The target was an orphan protein from Rheinheimera, and the sequence used may represent a single domain of it.

Target sequence: MTATTAILEVIYRVEPGCLGPQGADYIEDFCKFSQPLVTSHTAGFMRWILVPRFDKSLPEMQCTLAGRSLNPAQAARYFALYQANADDLEAELNEQLTLLIDQYFGRW

Starting nanobody (VHH) sequence: QLQLVESGGGLVQPGGSLRLSCEASGFTLIGLWVYWYRQAPGKQRELVAFITSDGTPAYADSVKGRFTISRDNAKNTVYLQMNSLRPEDTAIYYCAKEKSPDDPDTLYWGKGTPVTVSS

Predicted starting complex, target first:
Amino acid sequence: MTATTAILEVIYRVEPGCLGPQGADYIEDFCKFSQPLVTSHTAGFMRWILVPRFDKSLPEMQCTLAGRSLNPAQAARYFALYQANADDLEAELNEQLTLLIDQYFGRW
Amino acid sequence: QLQLVESGGGLVQPGGSLRLSCEASGFTLIGLWVYWYRQAPGKQRELVAFITSDGTPAYADSVKGRFTISRDNAKNTVYLQMNSLRPEDTAIYYCAKEKSPDDPDTLYWGKGTPVTVSS
């Protein structure tokens, strides 16, 4: 009835430029391709949501919990519960995305 | 005077239970996130659990399933029910709240309540 535990949803907006000069043509399909393939040792407390970063005024990372956007201090405290931080999580994701870009274009 | 006062700590045997309370006076906890931290001797203060303004709890892995955080806005109080206590839970437990919705980086701290788990 009461003790509902929500999982953190982290929207990560992927820059089209990471796919090259024509990246805007591929970025939507790349995000859909990558979404089921992204892995994280942190899956028990968060999930990534990959979307294109078409609007550069929006941040690359946006954290939500139970439908509410977290400010940076709140997000940092959530990550600290799991001995994690946003910079390390982003670095891990970017390593995965680098490999997924090669896979998407068949560059093994 | 503005205060966060923790209570309910004490000496308990392994496997026992304690219920900590964090009562605010002089201001409301409504709209604020409230956190429980603990600090064991010789260690850094660590976040144990928190509860959001709308009642969503979160827990450190070390306490998940044993500790339950809850809030009672009518009593301006947040609780931490601690079950199946272990010697490694020995610490001073601190309640903290966001200073304001406009200043979430700064936490306002209670004075702490000691908990000792020992046979």
């Amino acid at each position: 009835m009461t003790a509902t535990t929500a999982i953190l949803e982290v929207i990560y907006r992927v820059e089209p430029g990471c796919l090259g000069p024509q990246g805007a043509d591929y970025i939507e399909d790349f995000c859909k391709f990558s979404q089921p393939l992204v892995t994280s040792h942190t899956a028990g407390f968060m999930r990534w949501i990959l979307v294109p970063r078409f609007d550069k005024s929006l941040p690359e990372m946006q954290c939500t919990l139970a439908g509410r956007s977290l400010n940076p201090a709140q997000a940092a405290r959530y990550f600290a519960l799991y001995q994690a931080n946003a910079d390390d999580l982003e670095a891990e994701l970017n390593e995965q995305l680098t490999l997924l870009i090669d896979q998407y274009f068949g560059r093994w | 005077q503005l205060q966060l006062v923790e209570s309910g700590g004490g000496l308990v045997q392994p496997g026992g239970s304690l219920r900590l309370s964090c009562e605010a006076s002089g201001f409301t906890l409504i709209g604020l996130w409230v956190y429980w931290y603990r600090q064991a001797p010789g260690k850094q203060r660590e976040l144990v659990a928190f509860i959001t303004s709308d009642g969503t709890p979160a827990y450190a892995d070390s306490v998940k399933g044993r500790f339950t955080i809850s809030r009672d806005n009518a009593k301006n109080t947040v609780y931490l029910q601690m079950n199946s206590l272990r010697p490694e839970d020995t610490a001073i437990y601190y309640c903290a709240k966001e200073k304001s919705p406009d200043d979430p980086d700064t936490l306002y701290w209670g004075k702490g309540t000691p908990v000792t788990v020992s046979s």

Residues are numbered sequentially along each chain, not by an antibody scheme. The site on the target comprised a helical face bearing Gln74, Arg77, Tyr78, Leu81 and Tyr82, together with the loop residues Leu65, Leu70 and Asn71. The starting binder engaged it through all three complementarity-determining regions (CDRs) and the framework residues Leu47 and Asp61. All structures and shifts in binding were computed, and none was checked by measurement. Each design applied changes chosen by a script to the running best and was compared with it.

With Pro104Ala in CDR3, engagement with the target was predicted to be preserved. The binder's proline had rested against target Asn71, whereas alanine lay against Gln74. The backbone hydrogen bond to target Arg77 persisted, suggesting that it did not require the rigid ring. The starting sequence remained the running best.

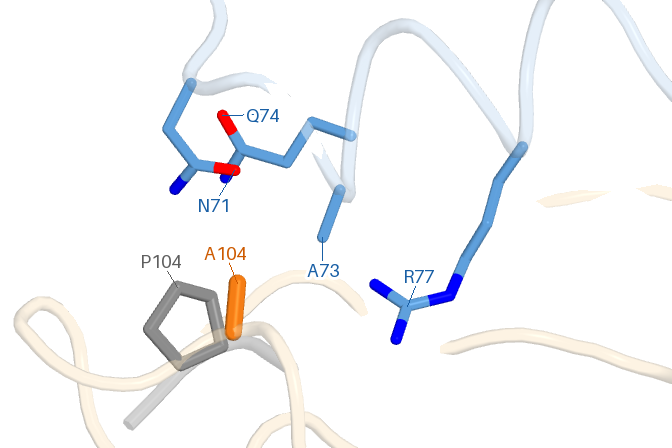
Pro104Ala, with the old side chain in gray, the new one in orange, and target Asn71, Ala73, Gln74 and Arg77 in blue. Each close-up shows one of several predicted models, with close polar atoms joined by dashes; a bond that most other predictions lack is treated as absent in the text.

In the model, Asp54Glu + Asp105Glu made the binder hold the target more tightly. Each change lengthened an acidic side chain by a methylene group. In CDR2, Asp54 had only grazed target Arg68, but Glu54 formed a salt bridge with it. In CDR3, Glu105 kept the backbone hydrogen bond to target Arg77 and added packing against Ala73. Extra reach plausibly helped, although neither change was tested alone. Both were carried forward.

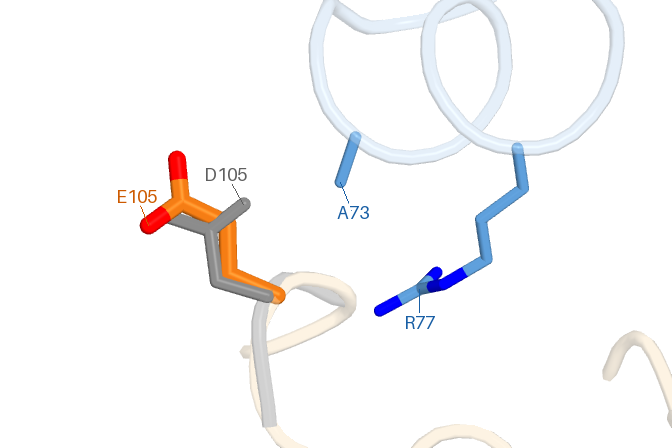
Asp105Glu beside target Ala73 and Arg77.

The prediction for Trp33Thr + Thr56Met was severely impaired binding. Trp33 in CDR1 had covered target Leu70 and Gln74, and Thr56 in CDR2 had touched target Leu65. No reliable bound arrangement emerged, so the new contacts were unknown. Loss of the broad aromatic surface was a plausible cause, but could not be separated from the effect of the longer methionine. The pair was discarded.

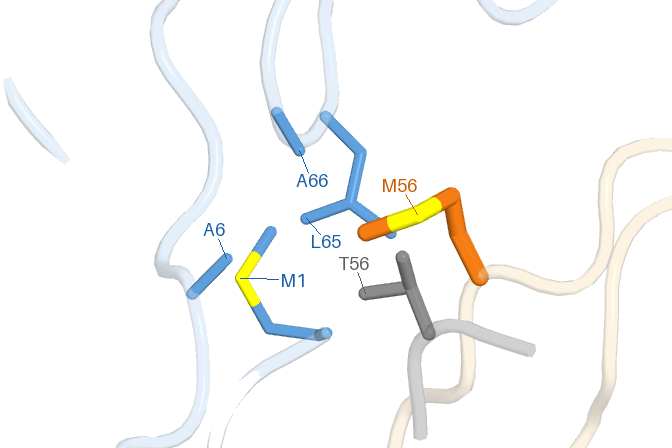
Thr56Met with target Met1, Ala6, Leu65 and Ala66.

Tyr59Met in CDR2 had no appreciable effect on computed binding and was not kept. Tyrosine and methionine alike only brushed target Leu81 and Tyr82, so the ring apparently contributed little. A new contact between binder Thr56 and target Ala66 brought no evident benefit.

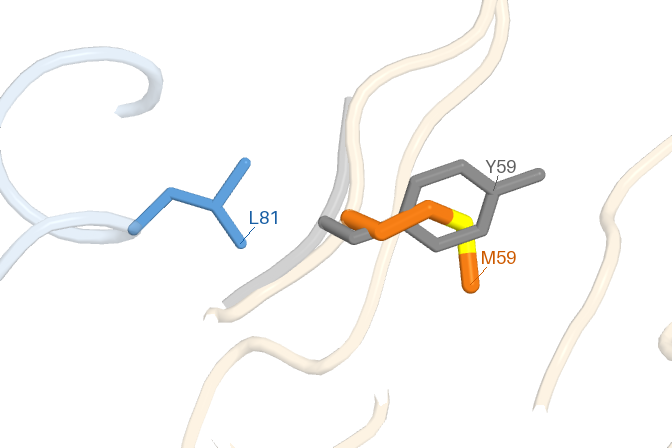
Tyr59Met near target Leu81.

Once the binder took on Phe50Tyr + Thr106Gln, its engagement was predicted to weaken. Phe50 in CDR2 had nestled among target Leu65, Tyr78 and Leu81, and tyrosine lost the Leu65 contact. Position 106 in CDR3 stayed at the fringe of target Arg77. A polar hydroxyl may have suited the hydrophobic patch poorly, although this design did not isolate it. Neither change was retained.

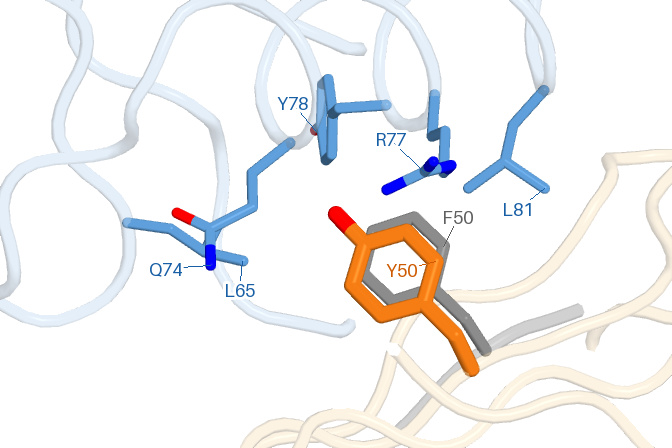
Phe50Tyr with target Leu65, Gln74, Arg77, Tyr78 and Leu81.

As modelled, Tyr59Leu left the binder's hold neither tighter nor looser. Where tyrosine had made only glancing contacts, leucine showed a backbone hydrogen bond to target Tyr82. Tyrosine had made that same bond in the starting complex, so it was not specific to leucine. The running best was unchanged.

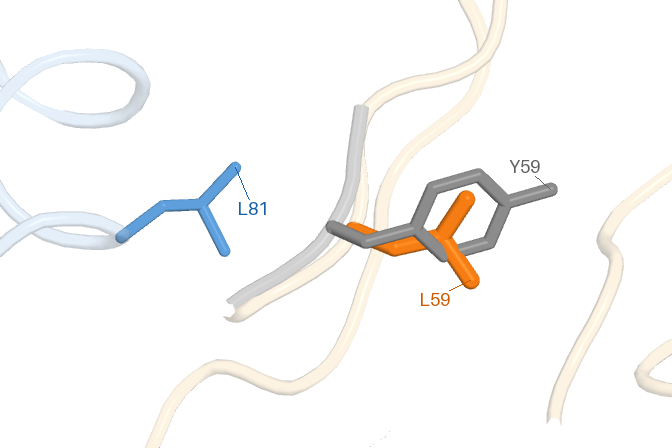
Tyr59Leu near target Leu81.

The calculation for Glu54Gln indicated essentially unaltered binding. Glutamine, similar in length but uncharged, replaced the salt bridge to target Arg68 with simple packing. The charge therefore appeared dispensable, and the earlier gain may have owed more to side-chain length or to binder Glu105. Glu54 stayed in place.

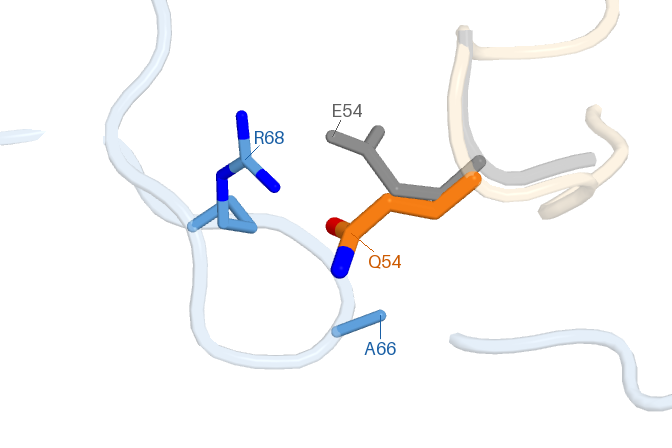
Glu54Gln beside target Ala66 and Arg68.

Tyr35Phe in CDR1 brought a predicted impairment and was rejected. The ring still lay against target Arg77, but the hydrogen bond to that residue disappeared. Because the change removed only the hydroxyl, it pointed directly to the value of this polar contact.

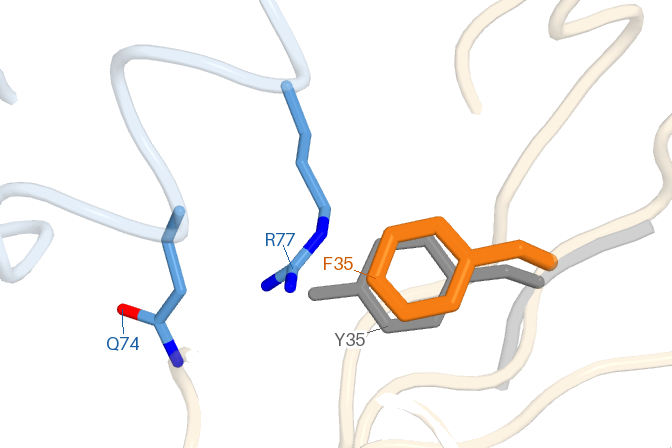
Tyr35Phe with target Gln74 and Arg77.

With Tyr35Gly, engagement was expected to fall sharply. Glycine made no stable contact in place of the packing and hydrogen bond to target Arg77. Binder Trp33 also shifted from target Leu70 and Gln74 onto Arg77, and binder Glu105 lost its backbone hydrogen bond to that arginine. The tyrosine ring thus seemed to organize neighboring contacts as well as make its own, and Tyr35 was retained.

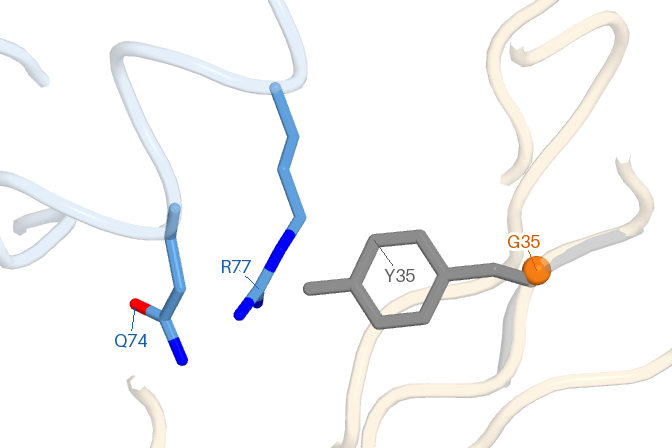
Tyr35Gly with target Gln74 and Arg77.

In the model, Tyr35Ala + Tyr59Phe greatly loosened the binder's hold, and the complex could not be placed with confidence. Alanine removed the ring and hydroxyl that had engaged target Arg77, whereas position 59 had been marginal and had tolerated larger alterations. Tyr35Ala was therefore the likelier cause, though it was not tested alone. Both changes were dropped.

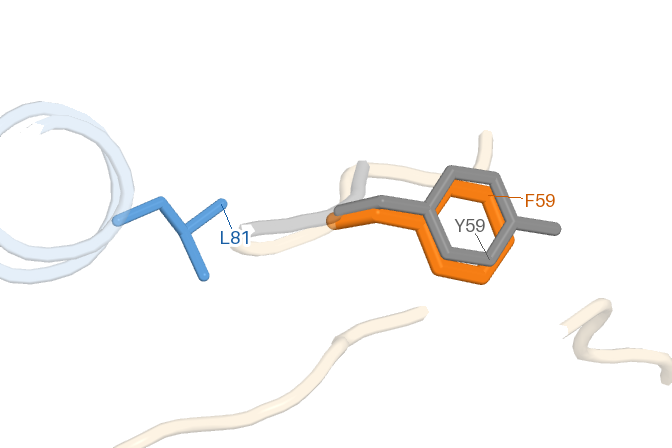
Tyr59Phe near target Leu81.

The prediction for Glu98Leu in CDR3 was much weaker binding, and the change was rejected. Glutamate had formed a hydrogen bond with target Gln74, which a hydrocarbon side chain cannot do. Leucine may have left that amide without a partner, but there was no dependable structure in which to check this.

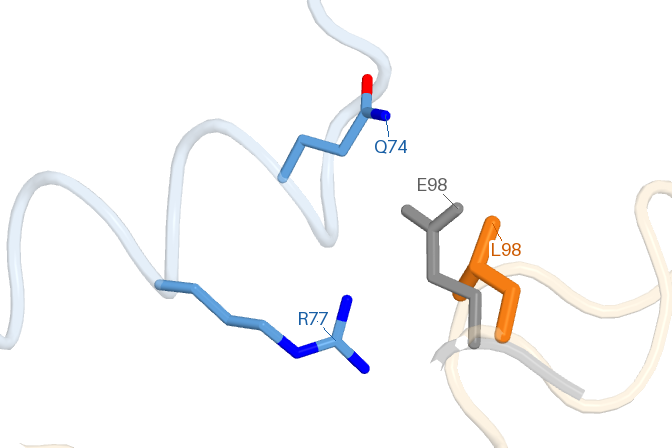
Glu98Leu with target Gln74 and Arg77.

Tyr35Gln + Phe50Tyr produced a large computed impairment, with no trustworthy binding geometry. The design altered both the ring that met target Arg77 and the ring that met target Leu65, Tyr78 and Leu81. Glutamine can form hydrogen bonds but lacks an aromatic face, which may explain why this pair fared worse than the earlier one containing Phe50Tyr. It was set aside.

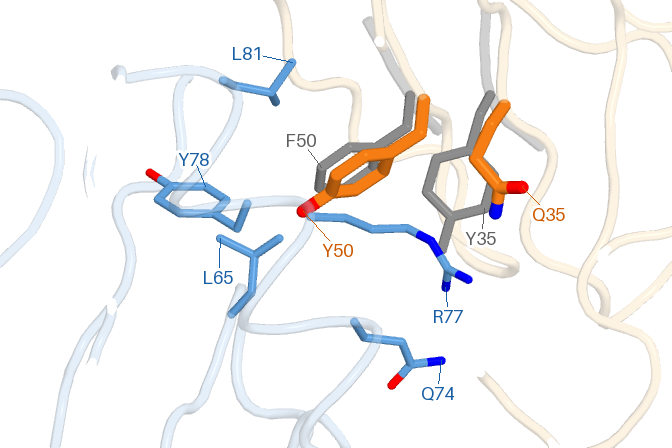
Tyr35Gln + Phe50Tyr with target Leu65, Gln74, Arg77, Tyr78 and Leu81.

When the binder carried Phe50Tyr + Thr52Glu, its engagement was predicted to decline. In CDR2, Thr52 had scarcely reached target Leu65, and Glu52 gained a salt bridge to target Arg68. However, binder positions 50 and 56 both lost their packing against Leu65. The added ion pair apparently did not compensate for poorer coverage of that leucine, and the running best stood.

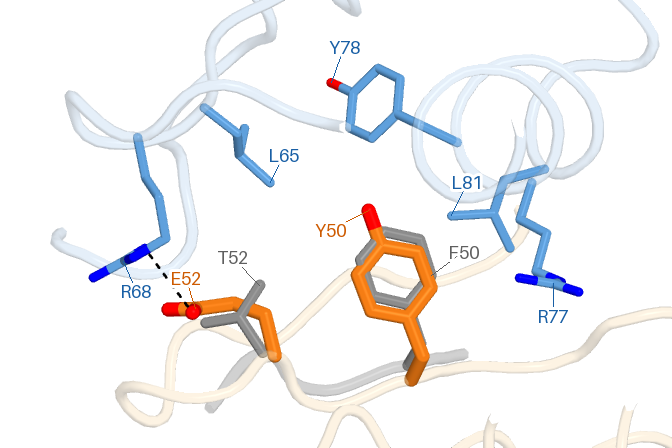
Phe50Tyr + Thr52Glu with target Leu65, Arg68, Arg77, Tyr78 and Leu81.

As modelled, Pro57Gly in CDR2 tightened the binder's hold. Proline had made no lasting contact, whereas glycine formed a main-chain hydrogen bond with the backbone of target Thr4. Binder Gly55 also bonded to that backbone, while binder Ile51 and Tyr59 met target Ala3 and Thr5, respectively. Proline lacks an amide hydrogen and restricts the chain, so its replacement probably allowed CDR2 to pair with the target's N-terminal segment. The change joined the running best.

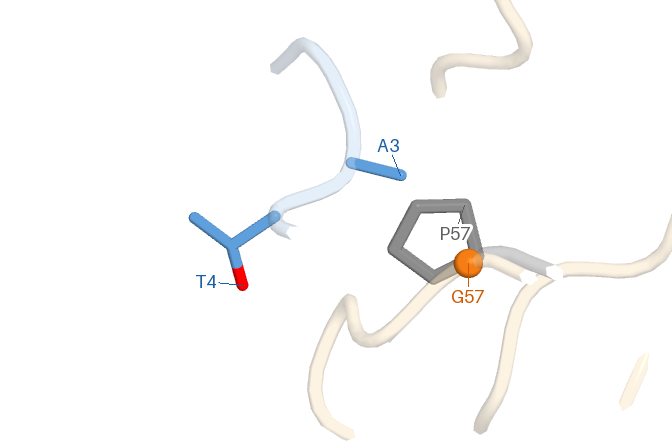
Pro57Gly beside target Ala3 and Thr4.

The calculation for Tyr59Leu on this new background indicated unaltered binding. Leucine kept the backbone hydrogen bond to target Tyr82 but gave up the contact with Thr5, which therefore seemed to matter little. The change was not adopted.

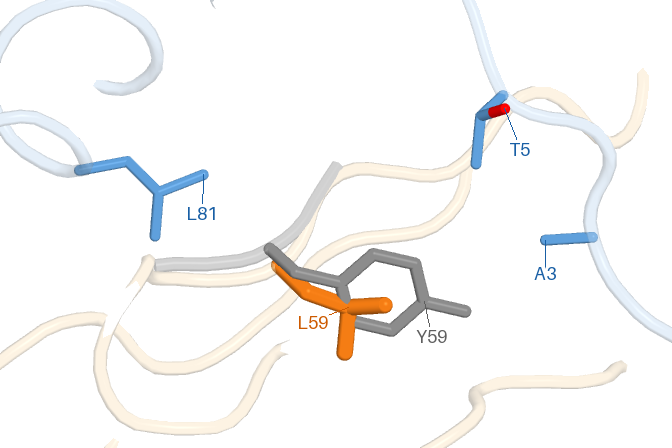
Tyr59Leu with target Ala3, Thr5 and Leu81.

Thr56Ser was predicted to be roughly neutral and was not kept. Threonine had lain against target Leu65 and Ala66, while the smaller serine only skimmed Ala66 and the N-terminal segment. Binder Gly57 gained a backbone hydrogen bond with target Ala6, and binder Arg71 reached target Met1. Conversely, binder Ser53 lost its hydrogen bond to target Arg68, and binder Tyr59 left target Thr5. These shifts may have cancelled out.

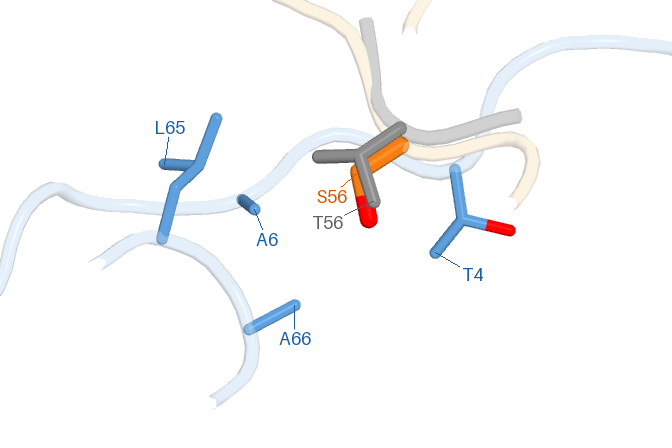
Thr56Ser with target Thr4, Ala6, Leu65 and Ala66.

With Trp33Phe + Lys99Glu + Pro104Ser, engagement was predicted to be enhanced. Phe33 preserved tryptophan's contacts with target Leu70 and Gln74 and added Arg68. Where Pro104 had leaned on target Asn71, serine formed hydrogen bonds with Asn71 and Gln74, packed against the latter, and kept the backbone bond to Arg77. A small hydroxyl-bearing residue plausibly suited these amides. Position 99 in CDR3 had no stable contact before or after, although its charge reversal could have favored approach to the target's arginines. The individual contributions were unresolved, and all three changes were carried forward.

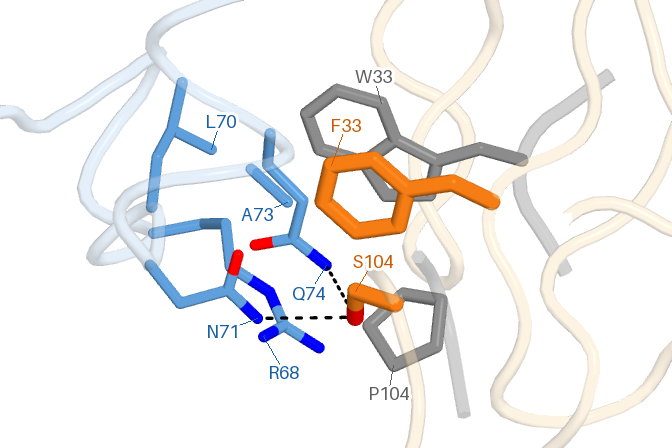
Trp33Phe + Pro104Ser with target Arg68, Leu70, Asn71, Ala73 and Gln74.

In the model, Phe50Leu + Glu98Tyr left the binder with a far weaker hold. Leu50 reached target Leu81 but no longer Leu65 or Tyr78. Tyr98 exchanged the hydrogen bond to target Gln74 for packing and hydrogen bonds with Ala73 and Arg77. Meanwhile, binder Tyr35, Lys64 and Ser104 lost their hydrogen bonds to target Arg77, Tyr82 and Asn71, respectively. The bulky tyrosine may have displaced established partners while leucine underfilled the hydrophobic patch. The pair was rejected.

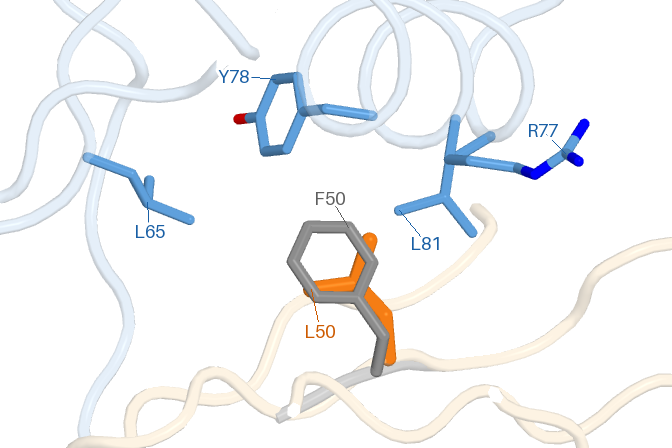
Phe50Leu with target Leu65, Arg77, Tyr78 and Leu81.

The prediction for Ser53Pro in CDR2 was essentially unchanged binding. Serine's hydrogen bond to target Arg68 gave way to packing by the proline and by binder Thr52. As with Glu54Gln, this arginine seemed to accept packing in place of a polar interaction. The change was not adopted.

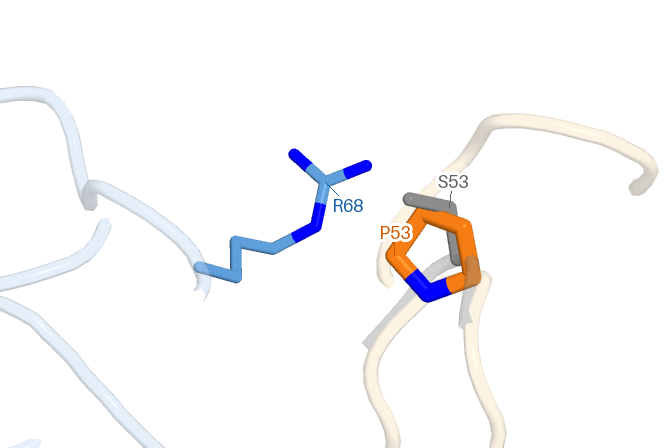
Ser53Pro beside target Arg68.

The best design overall combined Trp33Phe + Asp54Glu + Pro57Gly + Lys99Glu + Pro104Ser + Asp105Glu. It was predicted to bind far better than the starting nanobody, and its interface was modelled with confidence.

Final sequence: QLQLVESGGGLVQPGGSLRLSCEASGFTLIGLFVYWYRQAPGKQRELVAFITSEGTGAYADSVKGRFTISRDNAKNTVYLQMNSLRPEDTAIYYCAKEESPDDSETLYWGKGTPVTVSS

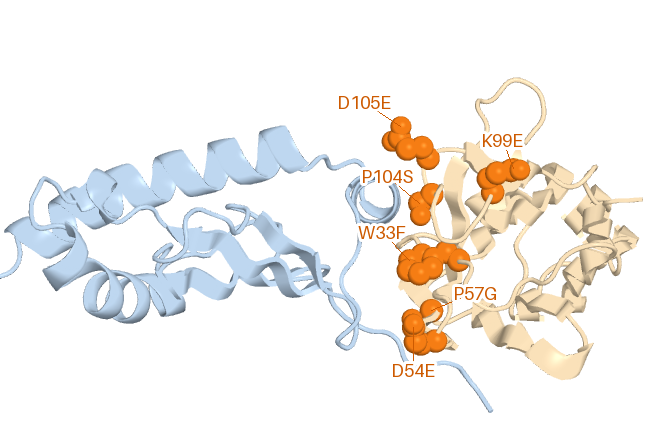
The whole final complex, with the target in pale blue, the binder in pale orange and the side chains that differ from the start as orange spheres.

Taken together, the predictions favored a binder that satisfied target Arg77 and Gln74 while covering the adjacent hydrophobic patch. Binder position 35 called for tyrosine, with both ring and hydroxyl directed at Arg77. Position 98 did best with glutamate as a partner for Gln74, and position 50 with phenylalanine spanning target Leu65, Tyr78 and Leu81, although its replacements were only tested alongside other changes.

Around this core, the predictions favored glycine at binder position 57, although the N-terminal pairing that accompanied its introduction was not among the final model's main contacts. As groups, they also favored glutamates at 54 and 105, near target Arg68 and Ala73, and phenylalanine at 33 with glutamate at 99 and serine at 104, the last bonding to target Asn71 and Gln74. Binder positions 53, 54, 56 and 59 tolerated the single changes tried without benefiting from them. The changes to avoid were those that stripped the hydroxyl or ring from position 35, put a hydrophobic or bulky residue at 98, or made position 50 smaller or more polar. Removing the aromatic ring at 33 was also suspect, and new contacts did not rescue predicted binding when the core was disturbed.